A minibinder for a DUF6514 family protein from Evtepia sp.

A leucine on a strand of the target offers a binder two things at once: a greasy side chain to cover and a backbone open to hydrogen bonds. It lies in a site made of strands and neighbouring helical surface on a DUF6514 family protein from Evtepia sp., which a 93-residue minibinder meets mainly with its own strands.

Target sequence: MRKLLLGEADLTEWAGDPLTCRYQLLVRTTPPPVCCESYGISVEIVQTGEREEVWDLTVRPDRIQELAEQLIGGGVTPCSLRDIVEDWL

Starting binder sequence: MLLEKFVAKDGDFRVTVSILKLEDEIIANVWIKQKGGDVEFLQLTVKEEFYEKFKKRFKELRNVKSEEEALKILDEIIEEFAEEIEVNRVVAN

Folding the sequences together gives this model.
Amino acid sequence: MRKLLLGEADLTEWAGDPLTCRYQLLVRTTPPPVCCESYGISVEIVQTGEREEVWDLTVRPDRIQELAEQLIGGGVTPCSLRDIVEDWL
Amino acid sequence: MLLEKFVAKDGDFRVTVSILKLEDEIIANVWIKQKGGDVEFLQLTVKEEFYEKFKKRFKELRNVKSEEEALKILDEIIEEFAEEIEVNRVVAN
């Protein structure tokens, strides 16, 4: 299993306090018989350690790239991640 | 911290590059897509002290027109930084 940093969103300005969301690509292999890489997303607030992870969202790198760009561009927080992913699926 | 982001594309070819700083490391994320081919993701990481030299090589990606050209430049970067670079690669089938 691997976690690869994709980007950060700095929300400090309208939070009034330090608030940075960090986004990681989650990579792991599906079990037999399929045996392919699946991709997920992790969002963490650096200052508090609050984190939400959703594994195995898609096996397509292009789809996970699109989702990640939307999450980072929108400054999605850990508490919002699951709802947004559900609408995306 | 995002330091730089750009897209190079030509027809159905596209490469997206973002360069990030985390503590003392510089992390380049490269997404490569070409019609009928696989989508590739490469992450290249070096220490901050190598950033300016690293950045100059990445500017060459702004004008690539194919996956072959992009991968050639990336291979040259990997060789140039050799022992100082960490590479993670993801390829869909």

That leucine is target L5. All structures and changes in binding described here come from computation, with nothing measured. Each mutant is made from the working design, the highest-ranking sequence at that point, and is compared with it.

Mutant 1. L20W and K59E are made together. Binder L20, on the second strand, rests against target L5 and G7, while K59, on a helix, has no lasting contact with the target. The result is a predicted gain, and both replacements enter the working design. W20 keeps the leucine's contacts and reaches target E8, while E59 stays clear of the target. Elsewhere, binder L22 picks up target R22 and binder F41 loses target L6. A broad ring plausibly suits the open surface over a glycine, but the two replacements are never tested apart.

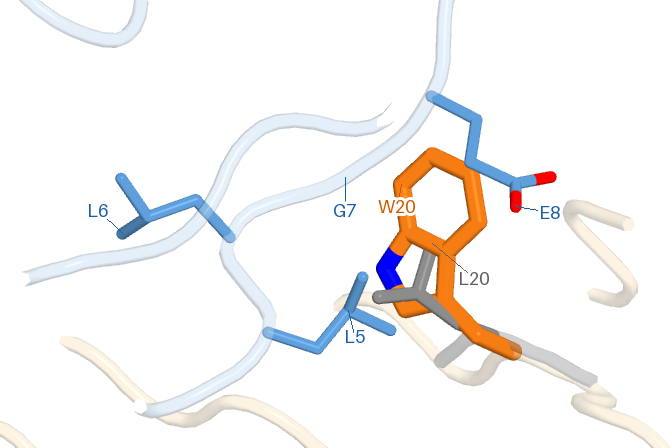
L20W beside target L5, L6, G7 and E8, with the old side chain in gray, the new one in orange and target residues in blue. The close-ups each come from a single predicted structure, whose polar contacts are dashed; the text counts only contacts that most of the models share.

Mutant 2. V39P changes a valine on the binder's fourth strand that sits against P61 and D62 of a target helix. This mutant ranks worse and is set aside. The proline touches only D62, although binder W31 gains contact with target I64. Proline lacks a backbone NH and restricts the chain's shape, so it may fit this strand less well than valine.

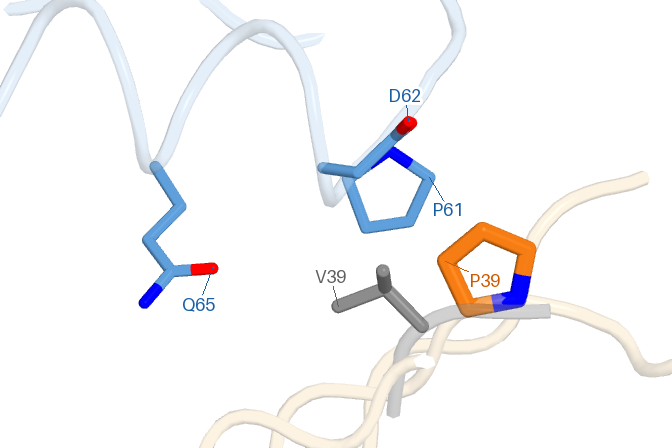
V39P with target P61, D62 and Q65.

Mutant 3. Q43M replaces a fourth-strand glutamine that leans on target L4 and hydrogen-bonds to the backbone of target L5. The predicted loss is large, and Q43 stays. The complex cannot be modelled reliably, so there are no new contacts to read. Methionine has a similar length but no amide, which suggests that the backbone hydrogen bond matters more than extra hydrophobic surface beside L4.

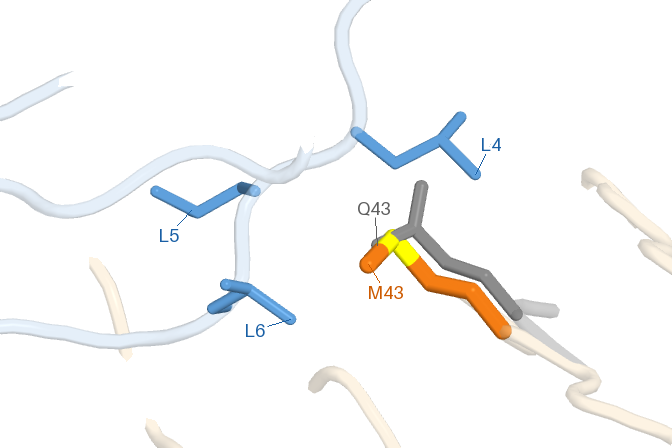
Q43M with target L4, L5 and L6.

Mutant 4. N29V is combined with V39T. Binder N29, on the third strand, hydrogen-bonds to the backbone of target L5 and L6, and V39 lies against target P61 and D62. The mutant is far inferior by the score, and neither replacement is kept. No dependable binding arrangement emerges. Valine cannot make the asparagine's side-chain hydrogen bonds, and threonine puts a hydroxyl near the target's proline. Either could be responsible, or both.

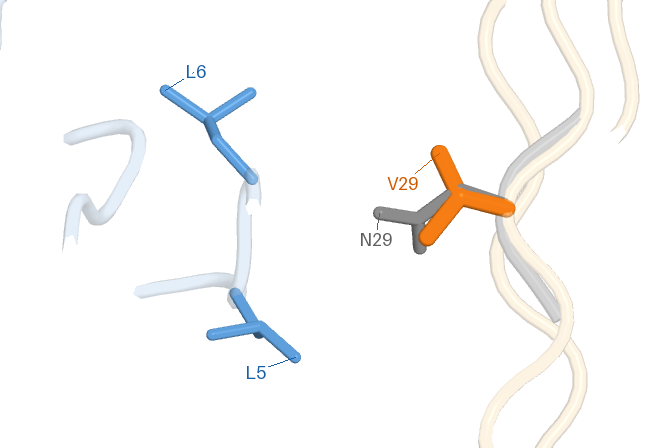
N29V with target L5 and L6, the mutant laid onto the earlier design's pose.

Mutant 5. L22Y alters a second-strand leucine that now rests on target R22. The predicted effect is negative, so the leucine remains. The tyrosine touches target L5 and R22 and hydrogen-bonds to the arginine. However, binder M1 loses its backbone hydrogen bond to target E8, and W20 loses contact with L5. The larger ring may make its own contacts at the expense of its neighbours' fit.

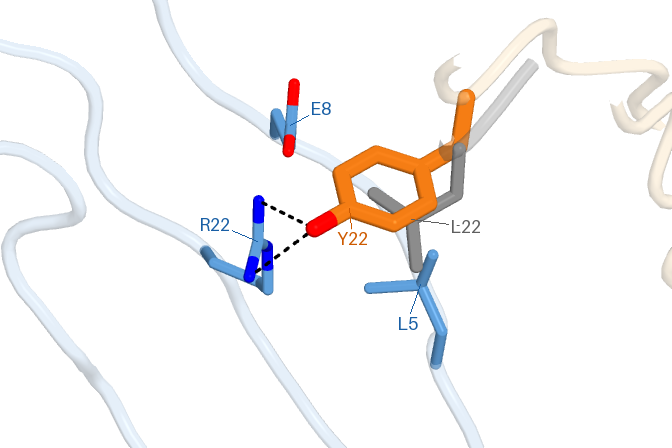
L22Y with target L5, E8 and R22.

Mutant 6. L22I is paired with Q43N. Binder L22 contacts target R22, while Q43 touches target L4 and bonds to the L5 backbone. The pair ranks better and becomes part of the working design. I22 spreads its contacts over target L5, G7, E8 and R22, and N43 keeps both of the glutamine's interactions. Binder W20 trades its contact with L5 for a hydrogen bond to the target L6 backbone, binder E23 forms a salt bridge with R22, and W31 touches target I64. A compact, branched side chain at 22 may seat the strand more closely, though this mutant alone cannot divide the credit.

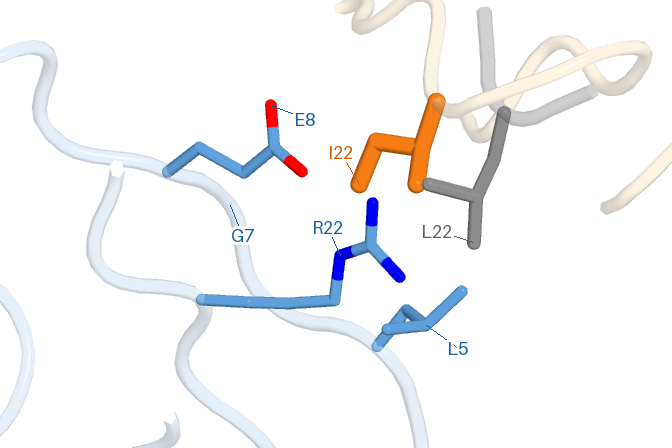
L22I with target L5, G7, E8 and R22.

Mutant 7. W31Y changes the third-strand tryptophan that covers target P61, I64 and Q65. The ranking is about the same, and W31 is retained. Of those three, tyrosine touches only Q65. Binder F41 now reaches P61, while W20 and N29 gain contacts with target L5 and L6, respectively. The W20 hydrogen bond disappears, as do the contacts of binder I22 and E23 with target R22. These shifts may offset one another, leaving room for a smaller aromatic ring.

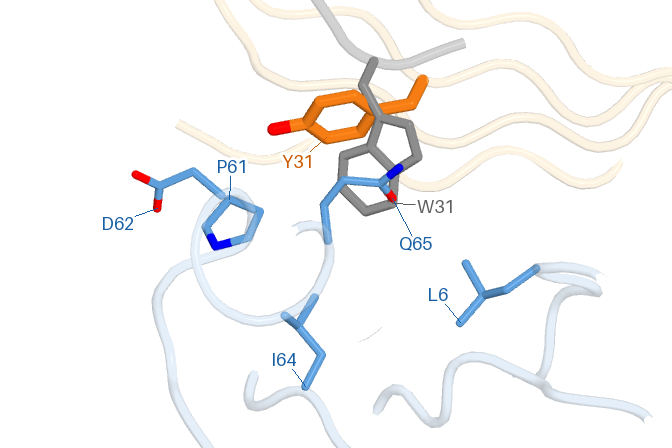
W31Y with target L6, P61, D62, I64 and Q65.

Mutant 8. F41W and R89L come together. Binder F41, on the fourth strand, nestles against target L6 and L25, and R89, on the fifth, only grazes target R2. A large predicted loss follows, and both are discarded. The model finds no convincing placement for the binder. Tryptophan may be too bulky among the target's leucines, or leucine may unsettle the fifth strand, and the two possibilities cannot be separated.

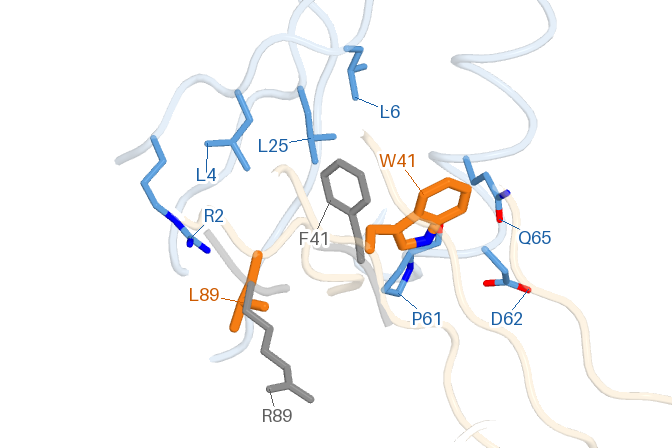
F41W and R89L with target R2, L4, L6, L25 and P61, the mutant laid onto the earlier design's pose.

Mutant 9. E23R reverses the charge of a binder loop residue that forms a salt bridge with target R22. It is inferior by the score and is not carried forward. The new arginine sits close to R22, and binder I22 loses its contact with that residue. A salt bridge appears between binder K33 and target D62, but it apparently does not make up for turning an attraction into a repulsion.

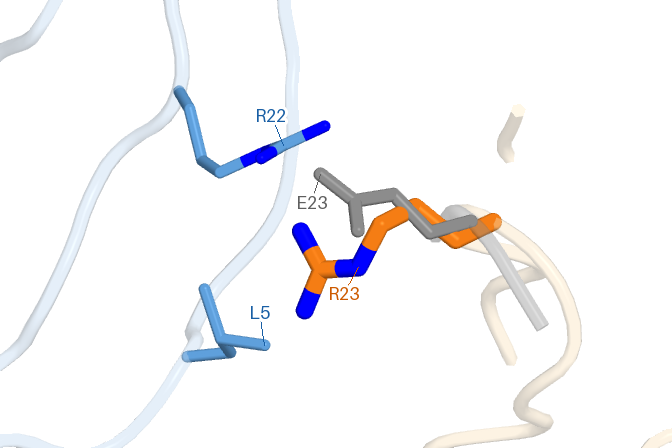
E23R with target L5 and R22.

Mutant 10. V39I adds one carbon to the binder valine that contacts target P61 and D62. The predicted effect is strongly negative, so valine stays. Isoleucine keeps P61 but loses D62, and binder I22 again parts from target R22. These modest changes do not explain the size of the drop. Space beside the helix may be tight, and with the proline result this suggests a position particular about shape.

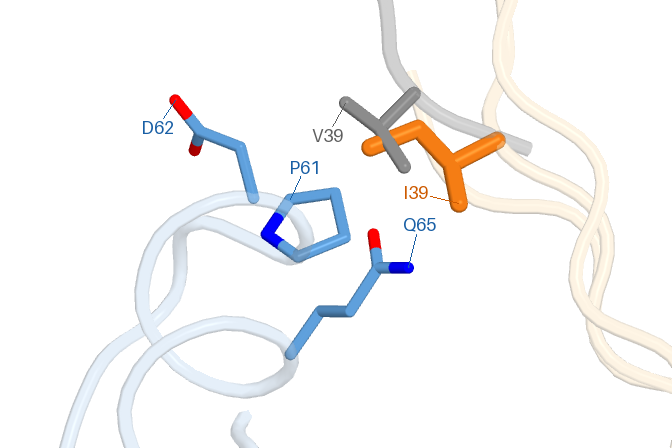
V39I with target P61, D62 and Q65.

Mutant 11. N43D turns an amide into an acid at the binder position that touches target L4 and bonds to the L5 backbone. The mutant ranks far worse and is dropped. Its docking is too uncertain to interpret. Aspartate is nearly the shape of asparagine, but its charged side chain cannot donate a hydrogen bond. Together with the methionine result, this points to a need for a neutral amide, probably as a donor to a backbone carbonyl.

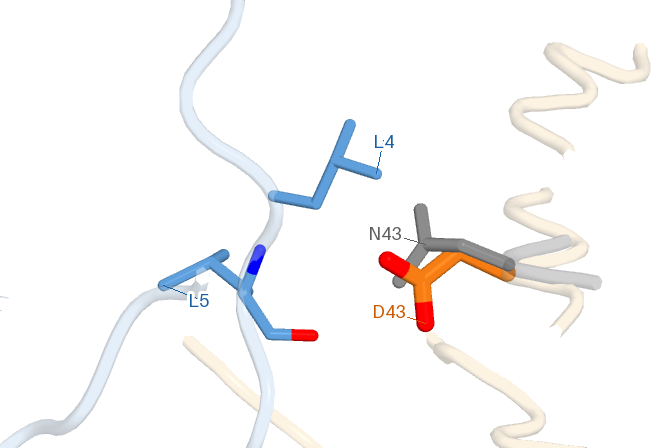
N43D with target L4 and L5, the mutant laid onto the earlier design's pose.

Mutant 12. I27T changes a third-strand isoleucine that lies against target L5. The predicted effect is roughly neutral, and the working design keeps I27. Threonine only brushes L5. The lost packing seems to count for little, perhaps because binder I22 also covers that leucine.

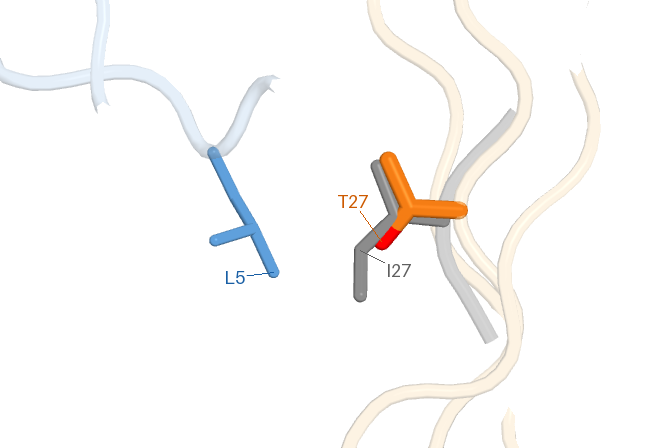
I27T with target L5.

Mutant 13. N43Q restores the original glutamine in place of the asparagine that contacts target L4 and the L5 backbone. It is superior by the score and is adopted. Q43 keeps the hydrogen bond without resting on L4. Binder K33 pairs with target D62 and binder E40 touches target P61, while V39 loses both of those partners and I22 loses target R22. The contacts give no clear explanation, though the longer amide may reach the backbone more comfortably. This sequence differs from mutant 1 only by L22I, so the predicted gain in mutant 6 can be credited to the isoleucine.

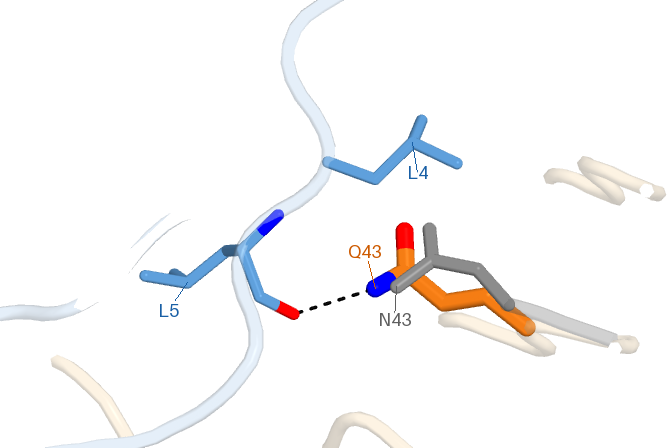
N43Q with target L4 and L5.

Mutant 14. V91P replaces a loop valine near the binder's C terminus that has no persistent contact with the target. This brings a predicted gain, and P91 joins the working design. The proline lightly touches target E37, Y39 and P61, and binder A92 forms a backbone hydrogen bond to E37. Binder V39 regains target P61 and D62, as the K33 and E40 contacts lapse. Since its own contacts are faint, proline probably helps by holding the tail in a shape that suits the target.

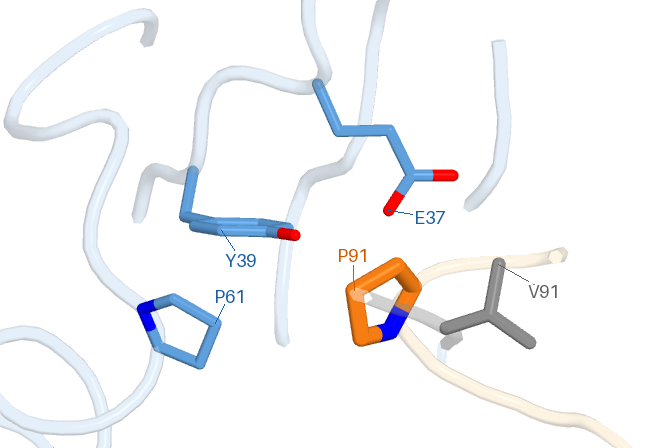
V91P with target E37, Y39 and P61.

Mutant 15. E23D shortens the binder's acidic partner for target R22. The score is essentially unchanged, and E23 stays. Aspartate makes the same salt bridge, suggesting that charge matters more than length in this loop.

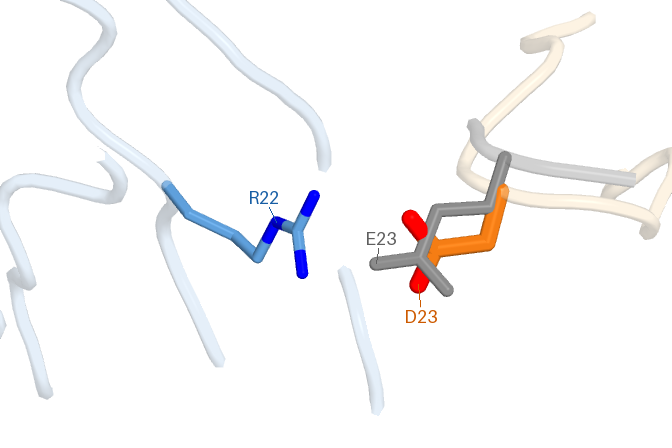
E23D with target R22.

Mutant 16. P91E replaces the binder proline that skims target E37, Y39 and P61. It ranks worse, so proline is kept. Glutamate makes a backbone hydrogen bond to target Y39, but it also frees the tail and puts a negative charge in the vicinity of target E37. Either effect could outweigh the new bond.

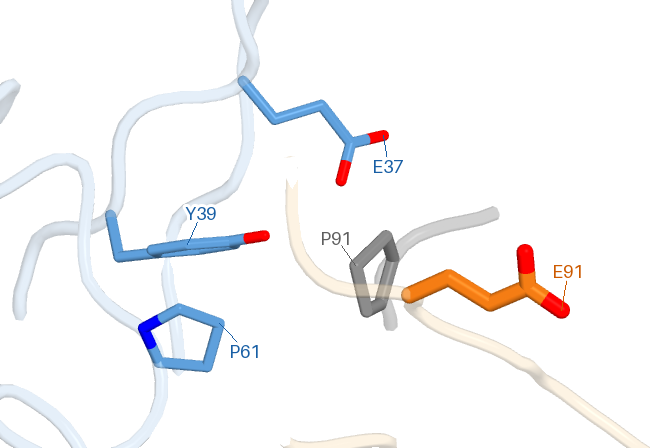
P91E with target E37, Y39 and P61.

The best design overall is mutant 14, which carries L20W, L22I, K59E and V91P. It ranks far better than the starting binder, and its interface is predicted with confidence.

Final binder sequence: MLLEKFVAKDGDFRVTVSIWKIEDEIIANVWIKQKGGDVEFLQLTVKEEFYEKFKKRFEELRNVKSEEEALKILDEIIEEFAEEIEVNRVPAN

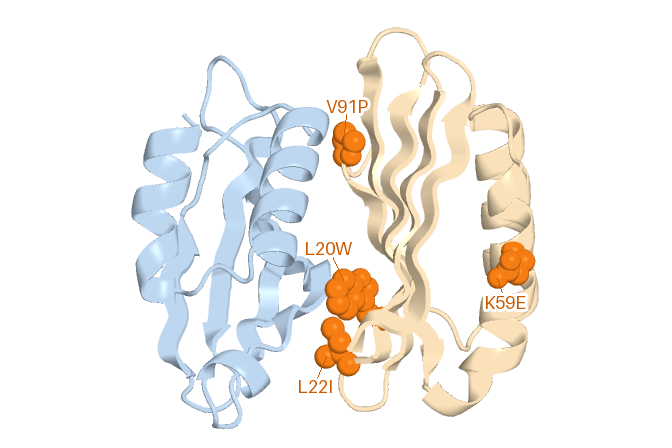
The whole final complex, with the target in pale blue, the binder in pale orange and side chains that differ from the start as orange spheres.

For this target, the predictions favor neutral amides facing the backbone of target L5 and L6. Glutamine is preferred at binder position 43, asparagine is workable, and methionine and aspartate are to be avoided. Binder N29 bonds to the same stretch and F41 fits among target L4, L6 and L25. Both are worth keeping, although each was changed only alongside another residue. Over target L5 to E8, the models favor isoleucine at binder 22 over leucine or tyrosine, next to a tryptophan at 20 whose benefit was never isolated.

Around that core, the predictions favor an acid of either length at binder 23 opposite target R22, where arginine is unfavorable. Against the target helix they favor valine at binder 39 over proline or isoleucine, while 31 accepts tryptophan or tyrosine. Binder 27 tolerates threonine beside target L5. At binder 91, proline outranks valine and glutamate, probably by positioning the tail beside target E37 and Y39.